Student: The target is general odorant-binding protein 19a-like, from Acalyptratae: DLYTFIFSFPEVADGIKLGNIPDTKDVKCYINCVLEMMQTMKKGKFLLESSLKQIDLLMPDDYKDDYRAGLQTCKDAVNGIKNNCDAAYALLICIRGEIKRFIFP

The starting antibody Fv, with heavy (HC) and light (LC) chains each numbered sequentially, is: VH: EVQLQQSGPELVKPGASVKISCKASGYNFTIRILNWVKQSHGKSLEWIGDIRAGSGKASYNQKFKARATLTVDKSSSTAYMELRSLTSEDSAVYYCVKMANYPDGDPSADVWGTGTTVTVSS VL: DIVMTQSPASLAVSLGQRATISCRASKSIDDGFEDWFHWYQQKPGQPPKLLIYLVDELESGVPVRFSGSGSGTDFTLNIHPVEEEDVATYYCQHISDNTDTFGSGTKLEIK

Predicted structure:
């Protein structure tokens, strides 16, 4: 399904990488699928500690401070959102506004 | 329809401060980063800093860090740049800019403010 | 900090010919993720306008006669064919978390 979306909508997937995130059901559910695969989201919950560990392990040093701060600021962005795809979307929109050199995933 | 409307021209004396406003419309102000850029007459562009409108956290060019303060008022969708201890070298046009480092549903998402001319007269 | 050096400072080109503008970074901007390098056009009396982002991606509404290329320290903006509306000053930009750096600009004129 993830690979199906990328092959079916390559321009949309490329845009999302750099923060062009359309407000559509297909995009929101694509985002949720990716974030669950990365262990950033699980059943509508933001896995903050897992995400912070990944930043420390995987990001170049000069990205880490901004990413960590952005994730911390957005820790409650999913609160009260029942639909998992909507929750993932809300999280991603929040961190896009807090991280200067935003890249997804 | 994204617009960044800046306050009008400023004529100030050396040693004074100036506070420039930038009112945003046509987008959700609180989920974006806003930049401030200086352009002196006949010179290149200089980045002053940026501010995350949601959290109010700012980053600064080291050249300006001691003299510049960036703030936001979320309720009015307005960003502010204060520059202190002005000298003639601060005479310039100052822009607020919605960053184009990622398109936001509209490929021309790079939006520059109307510009504010600051003249520091001796 | 990284310094962005543009050349030439000014350039006169006949209509229909190619304009080539160079931008050199004082250190490699390759960070293993993305090249945060952009080109802007500024016509007199107007704010700058984004032309090309991430080295070679055309901003919407920008004609395909504009193109960008480069990596590491050396980046190029090409305009072919040059048209009268292209008279402007062109700036390169590199973005990092604590520093955005613009080139000194290249003025394009029609001869």
């Amino acid at each position: 399904d993830l690979y199906t979306f990328i092959f079916s909508f390559p321009e949309v997937a490329d845009g999302i990488k750099l923060g062009n995130i359309p407000d559509t059901k297909d995009v929101k559910c694509y985002i949720n699928c990716v974030l669950e695969m990365m262990q950033t989201m699980k059943k509508g919950k933001f896995l903050l500690e897992s995400s912070l560990k990944q930043i420390d392990l995987l990001m170049p040093d000069d990205y880490k401070d901004d990413y960590r701060a952005g994730l911390q600021t957005c820790k409650d962005a999913v609160n009260g959102i029942k639909n998992n795809c909507d929750a993932a979307y809300a999280l991603l929109i929040c961190i896009r506004g807090e991280i200067k050199r935003f890249i997804f995933p | 329809e994204v617009q960044l409307q800046q306050s009008g021209p400023e004529l100030v004396k050396p040693g004074a401060s100036v506070k420039i406003s930038c009112k945003a419309s046509g987008y959700n102000f609180t989920i974006r980063i806003l930049n401030w850029v200086k352009q002196s007459h006949g010179k290149s562009l200089e980045w002053i800093g940026d501010i995350r409108a949601g959290s109010g956290k700012a980053s600064y060019n080291q050249k300006f860090k001691a003299r510049a303060t960036l703030t936001v008022d979320k309720s009015s969708s307005t960003a502010y740049m204060e520059l202190r201890s002005l000298t003639s070298e601060d005479s310039a046009v100052y822009y607020c800019v919605k960053m184009a480092n990622y398109p936001d549903g509209d490929p021309s998402a790079d939006v520059w403010g109307t510009g504010t001319t600051v003249t520091v007269s001796s | 900090d990284i310094v962005m050096t543009q050349s030439p400072a000014s350039l006169a080109v006949s209509l229909g010919q190619r304009a080539t503008i160079s931008c050199r970074a004082s250190k490699s901007i390759d960070d293993g993720f993305e090249d945060w390098f952009h080109w802007y056009q500024q016509k007199p009396g107007q704010p700058p306008k984004l032309l090309i982002y991430l080295v070679d991606e055309l901003e919407s509404g920008v004609p395909v006669r504009f193109s960008g290329s480069g990596s590491g320290t050396d980046f190029t903006l090409n305009i072919h064919p040059v048209e009268e509306e292209d008279v402007a000053t062109y700036y390169c930009q590199h973005i990092s978390d604590n520093t955005d750096t613009f080139g000194s600009g290249t003025k394009l004129e029609i001869k």

Tutor: Every structure and binding effect here is predicted by computer, not measured.

Student: What verdict would you give HC K57->H?

Tutor: Neutral; predicted binding is flat. The lysine only grazes target A69, T73 and E98, and histidine makes no lasting contact, so there seems little to lose. The starting design remains the parent.

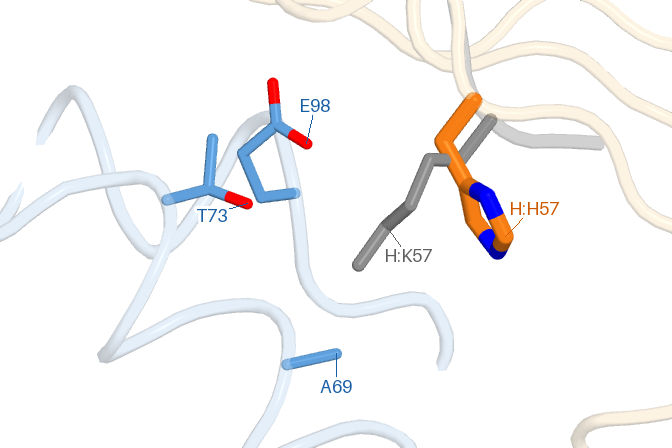
HC K57->H near target A69, T73 and E98, with the old side chain gray, the new one orange and target residues blue. Only one of the repeated predictions is pictured each time, with dashes for its possible hydrogen bonds; a bond that most other predictions lack is treated as absent in the text.

Student: Would HC G105->S with LC W36->Y leave the antibody binding any differently from the parent?

Tutor: Yes, more weakly, by prediction. LC W36, a framework residue, hydrogen-bonds to target Y63 and rests against R101 and I103; the smaller tyrosine keeps only R101. HC 105 loses just a faint touch on target N20. I suspect the tryptophan's loss, though this pair cannot establish that.

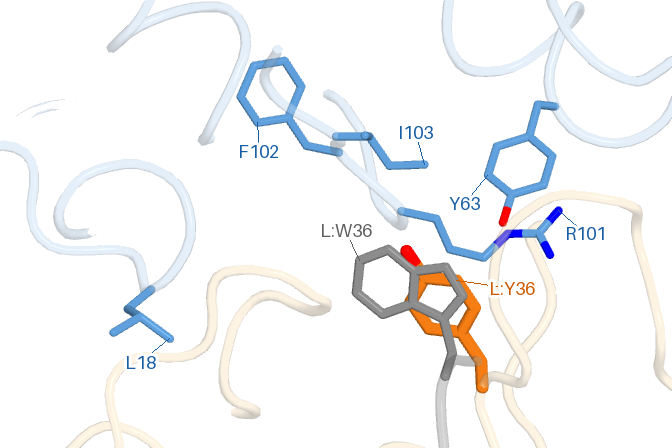
LC W36->Y with target L18, Y63, R101, F102 and I103.

Student: Characterise the effect of HC P103->L with LC W36->Y.

Tutor: Unfavourable: modelled binding suffers. In CDR-H3, leucine trades proline's contact with target N20 for F102 and I103. The LC tyrosine again holds only target R101, and LC D97 loses its backbone hydrogen bond to target K100, as in the previous round.

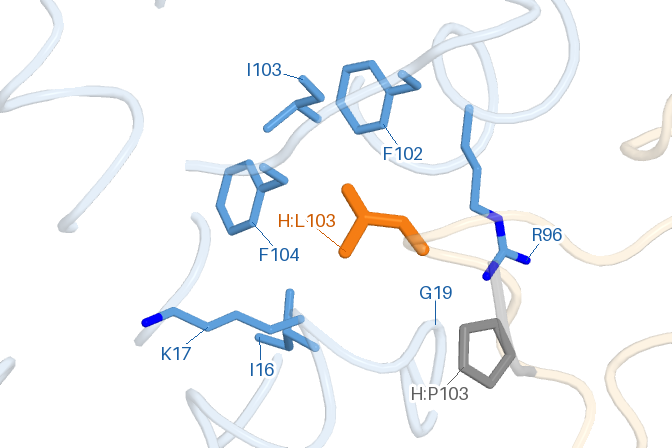
HC P103->L, old binder overlaid on the new pose, near target K17, R96, F102 and I103.

Student: What is your verdict on HC P103->V alone?

Tutor: Neutral; computed binding is flat. Valine gives up target N20 and merely brushes K17, L18 and F102. The proline appears dispensable, as does the salt bridge from LC E34 to target K17, which also disappears.

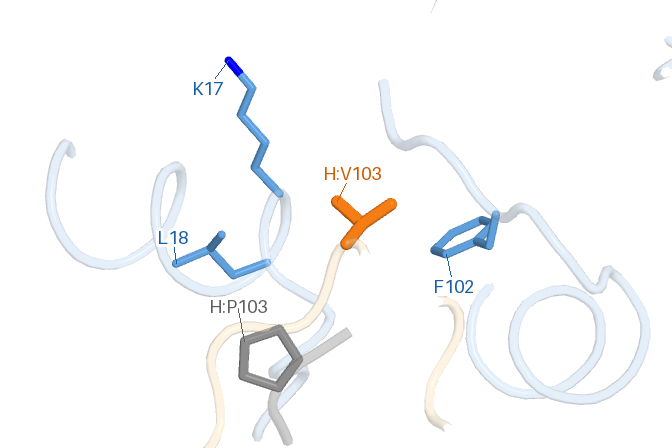
HC P103->V, old binder overlaid on the new pose, with target K17, L18 and F102.

Student: Would LC F33->L change binding?

Tutor: Yes, it is predicted to bind more strongly. Both side chains at this CDR-L1 position sit against target M59, P60, Y63 and I103. Leucine may fit that hydrophobic patch more comfortably than a rigid ring, but the contacts don't explain the gain; two salt bridges elsewhere, to target K17 and R96, even vanish. This becomes the parent.

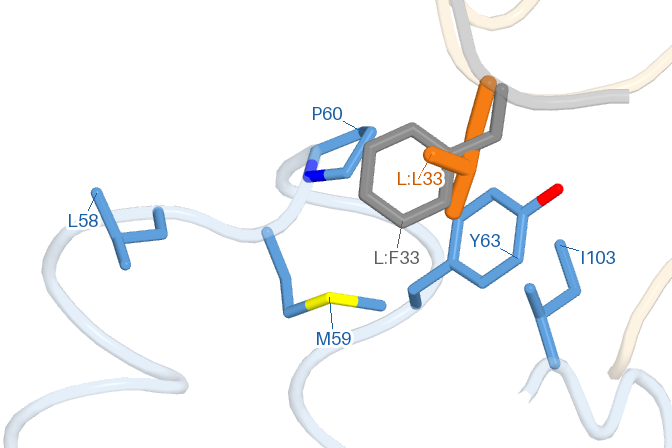
LC F33->L among target L58, M59, P60, Y63 and I103.

Student: How would you characterise HC S55->K?

Tutor: Unfavourable: predicted binding suffers. This CDR-H2 serine hydrogen-bonds to target E98 through both backbone and side chain. Lysine lies against T73 and E98 without those bonds or a salt bridge. An opposite charge seemingly cannot replace a short, well-placed hydroxyl, so serine stays.

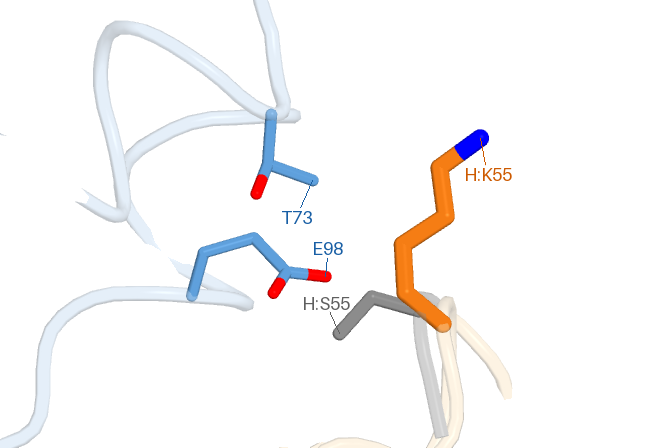
HC S55->K beside target T73 and E98.

Student: Your verdict on HC G105->N with LC T99->V?

Tutor: Neutral; modelled binding is flat. HC 105 shifts from skimming target N20 to skimming P22, D23 and Y89. LC 99, in CDR-L3, hardly reaches target K100 with either side chain. Both look peripheral.

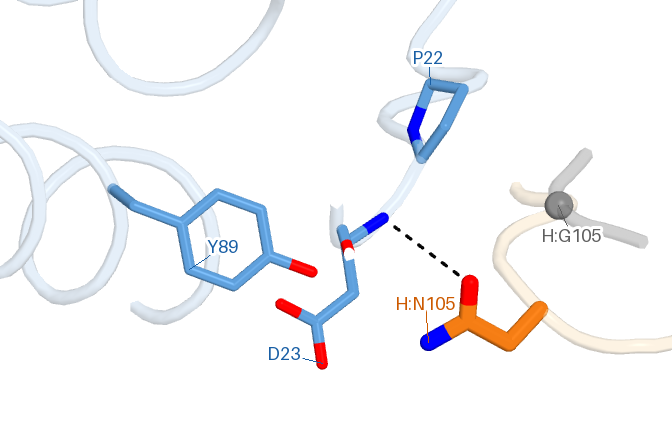
HC G105->N, old binder overlaid on the new pose, with target P22, D23 and Y89.

Student: Would HC G105->V bind any differently?

Tutor: No, essentially no differently in the prediction. Like glycine, valine only grazes target N20. HC Y102 picks up target G19, with no evident benefit.

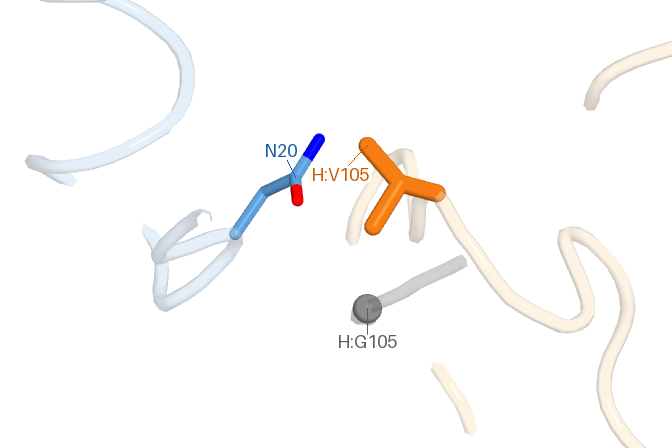
HC G105->V near target N20, with the old binder overlaid on the new pose.

Student: Characterise HC N101->F.

Tutor: Neutral: computed binding is unaltered. The CDR-H3 asparagine lightly touches target L18, K100, R101 and F102, while phenylalanine finds no steady partner. A ring presumably helps only if it has a surface to cover.

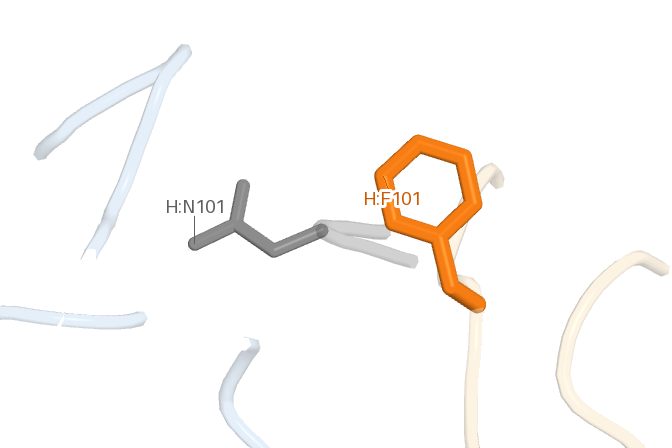
HC N101->F, old binder overlaid on the new pose, with no target residue close enough to draw.

Student: And the verdict on HC N101->Y?

Tutor: Neutral; predicted binding is flat. Adding a hydroxyl to the ring brings no stable contact either, suggesting the asparagine's faint contacts contribute little. The parent still carries only LC F33->L.

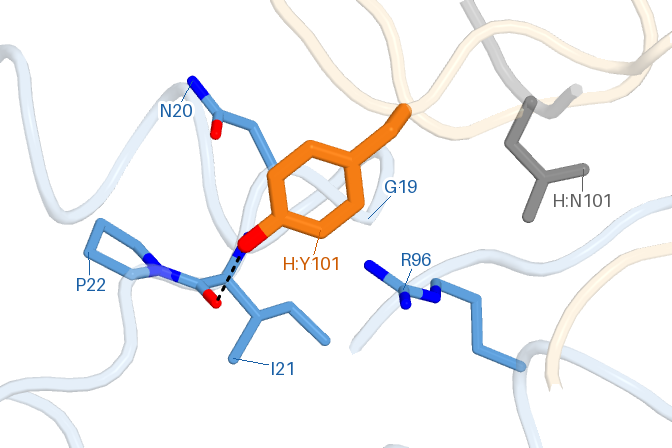
HC N101->Y, old binder overlaid on the new pose, near target G19, N20, I21, P22 and R96.

Student: Would HC R52->H with LC L54->P make a difference?

Tutor: Yes, it is expected to bind far more weakly. Histidine, shorter and mostly uncharged, keeps arginine's packing on target E98 and its hydrogen bond to that backbone, but loses the salt bridge to D66. Nearby, HC S55 loses its bonds to target E98, and HC I33 leaves target G97. In CDR-L2, proline nearly lets go of target L18 and could distort the loop. Either swap may be responsible, or both.

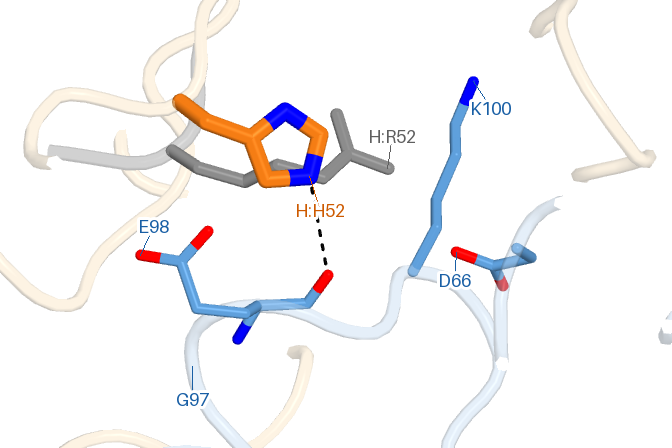
HC R52->H with target D66, G97, E98 and K100.

Student: Characterise HC I31->K with LC S96->I.

Tutor: Neutral: modelled binding is unaltered. In CDR-H1, lysine rests on target I93 as isoleucine does, probably using its hydrocarbon stem. LC 96 loses its backbone hydrogen bond to target K100, and LC D97 its salt bridge to target R101. New contacts may compensate: HC N35 hydrogen-bonds to target K100, and LC I95 meets target K100 and R101.

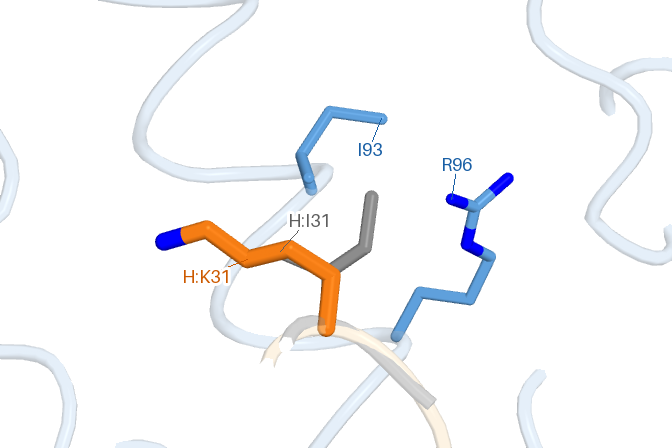
HC I31->K beside target I93 and R96.

Student: What verdict would you give HC P103->A with LC D31->W?

Tutor: Unfavourable; predicted binding goes down. LC D31, in CDR-L1, hydrogen-bonds to target Y63 and forms a salt bridge with R101. Tryptophan does neither, although it removes a negative charge near target D62. HC 103 has only marginal contacts before and after, and tolerates valine, so the lost aspartate is the likelier cause, though it isn't tested alone.

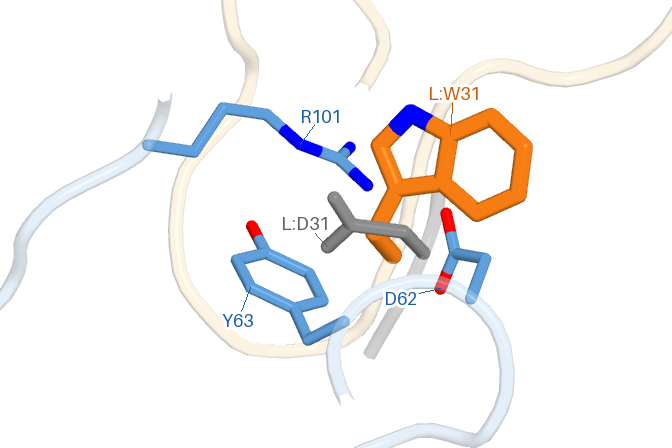
LC D31->W with target D62, Y63 and R101.

Student: Would HC Y102->M with LC D97->N alter binding?

Tutor: No, essentially not, by prediction. HC 102 exchanges a slight touch on target L18 for one on G19. LC D97 pairs with target R101 but also lies against the like-charged D66. Asparagine gives up both and settles against target D62, so lost attraction and relieved repulsion may cancel.

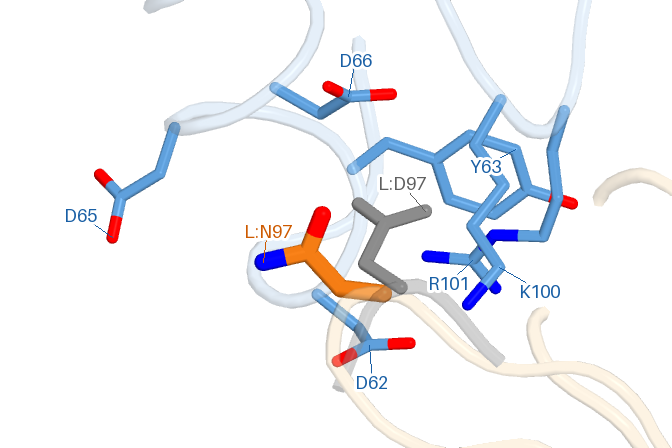
LC D97->N among target D62, Y63, D65, D66, K100 and R101.

Student: Characterise LC L33->I.

Tutor: Neutral: computed binding is unaltered. Isoleucine keeps target P60 and Y63 but loses M59 and I103. Since phenylalanine touches all four and fares worse than leucine, aliphatic character may matter more than coverage. Leucine stays.

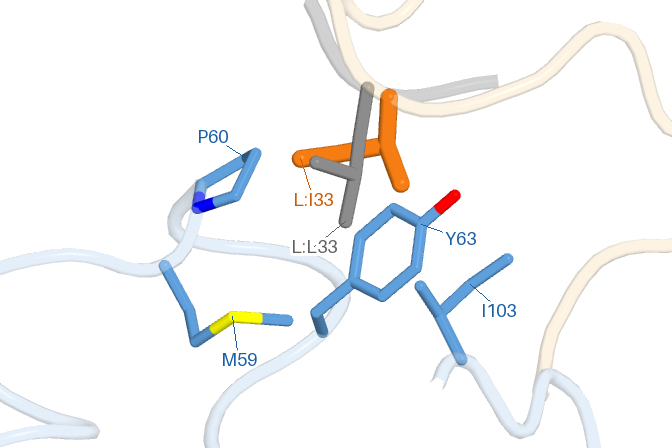
LC L33->I with target M59, P60, Y63 and I103.

Student: Your verdict on LC D97->S with LC D100->T?

Tutor: Neutral; predicted binding is flat. These CDR-L3 swaps remove the salt bridges to target R101 and K100, respectively. Serine, however, escapes target D66 and hydrogen-bonds to D62, which may offset the loss. HC D50 also still pairs with target K100.

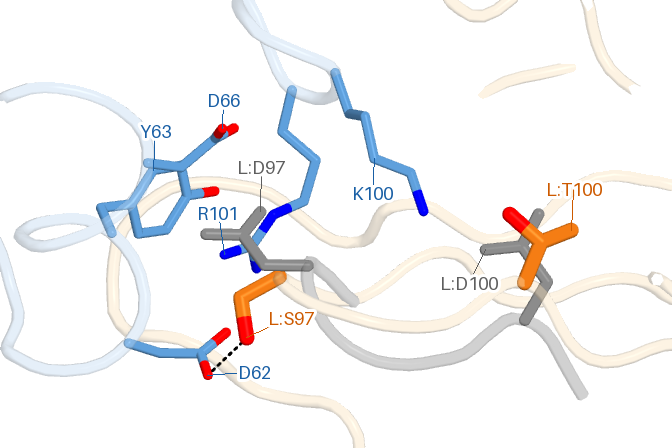
LC D97->S and LC D100->T with target D62, Y63, D66, K100 and R101.

Student: Would LC W36->Y on its own bind differently from the parent?

Tutor: Yes, more weakly in the model. Tyrosine lies against target Y63 and R101, but lacks the hydrogen bond to Y63 and the contact with I103. Tryptophan's broad ring and NH seem to supply both. This swap alone is costly, which could explain the two earlier pairs containing it.

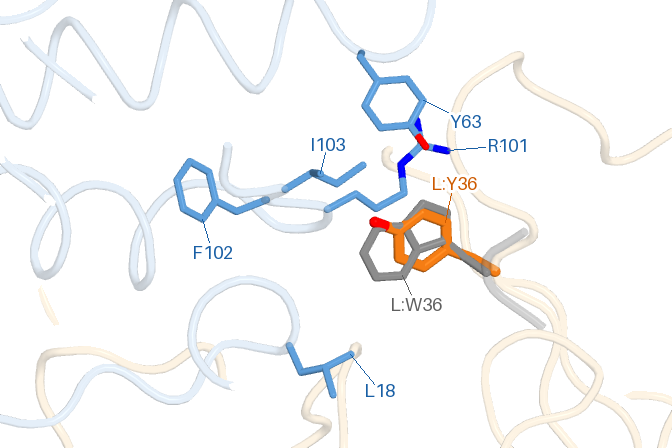
LC W36->Y beside target L18, Y63, R101, F102 and I103.

Student: Characterise HC K57->R with LC S96->L.

Tutor: Favourable: predicted binding improves. Where lysine just brushes target A69, arginine settles against it, forms salt bridges with D66 and E98, and hydrogen-bonds to the E98 backbone. Its long side chain and forked tip suit several acceptors at once. LC L96 keeps serine's backbone hydrogen bond to target K100. The contacts point to arginine, but neither swap is tested alone. Both are kept.

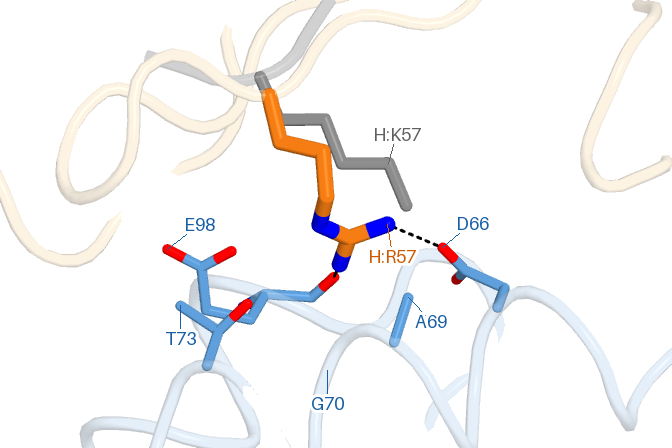
HC K57->R with target D66, A69, G70, T73 and E98.

Student: Which design comes out best overall?

Tutor: The one with LC F33->L, HC K57->R and LC S96->L. It is predicted to bind better than the start, with a confidently modelled interface: VH: EVQLQQSGPELVKPGASVKISCKASGYNFTIRILNWVKQSHGKSLEWIGDIRAGSGRASYNQKFKARATLTVDKSSSTAYMELRSLTSEDSAVYYCVKMANYPDGDPSADVWGTGTTVTVSS VL: DIVMTQSPASLAVSLGQRATISCRASKSIDDGLEDWFHWYQQKPGQPPKLLIYLVDELESGVPVRFSGSGSGTDFTLNIHPVEEEDVATYYCQHILDNTDTFGSGTKLEIK

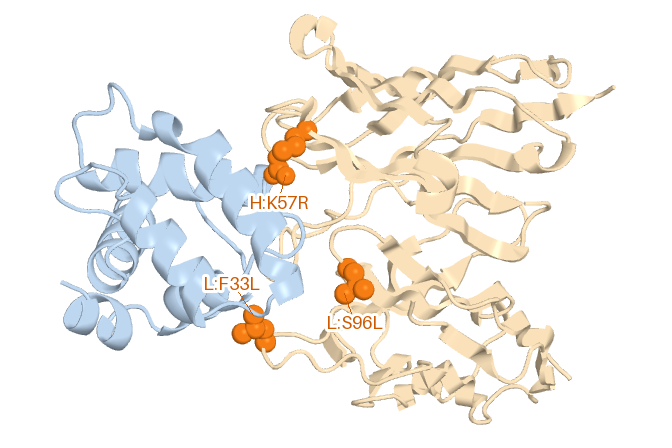
The final complex, with the target pale blue, the binder pale orange and side chains that differ from the start as orange spheres.

Student: So what does this target want from a binder?

Tutor: The predictions favour arginines at HC 52 and 57 facing the target's acidic D66 and E98, with a small hydroxyl at HC 55 bonding to E98. Across target M59, P60, Y63 and I103, they favour leucine or isoleucine at LC 33 and tryptophan at LC 36. Aspartates at LC 31 and HC 50 meet target R101 and K100, while those at LC 97 and 100 appear replaceable. The CDR-H3 swaps show no clear gain.

They disfavour lysine at HC 55, tyrosine at LC 36 and a return to phenylalanine at LC 33. On evidence from paired swaps only, they also warn against tryptophan at LC 31 and especially against combining HC R52->H with LC L54->P.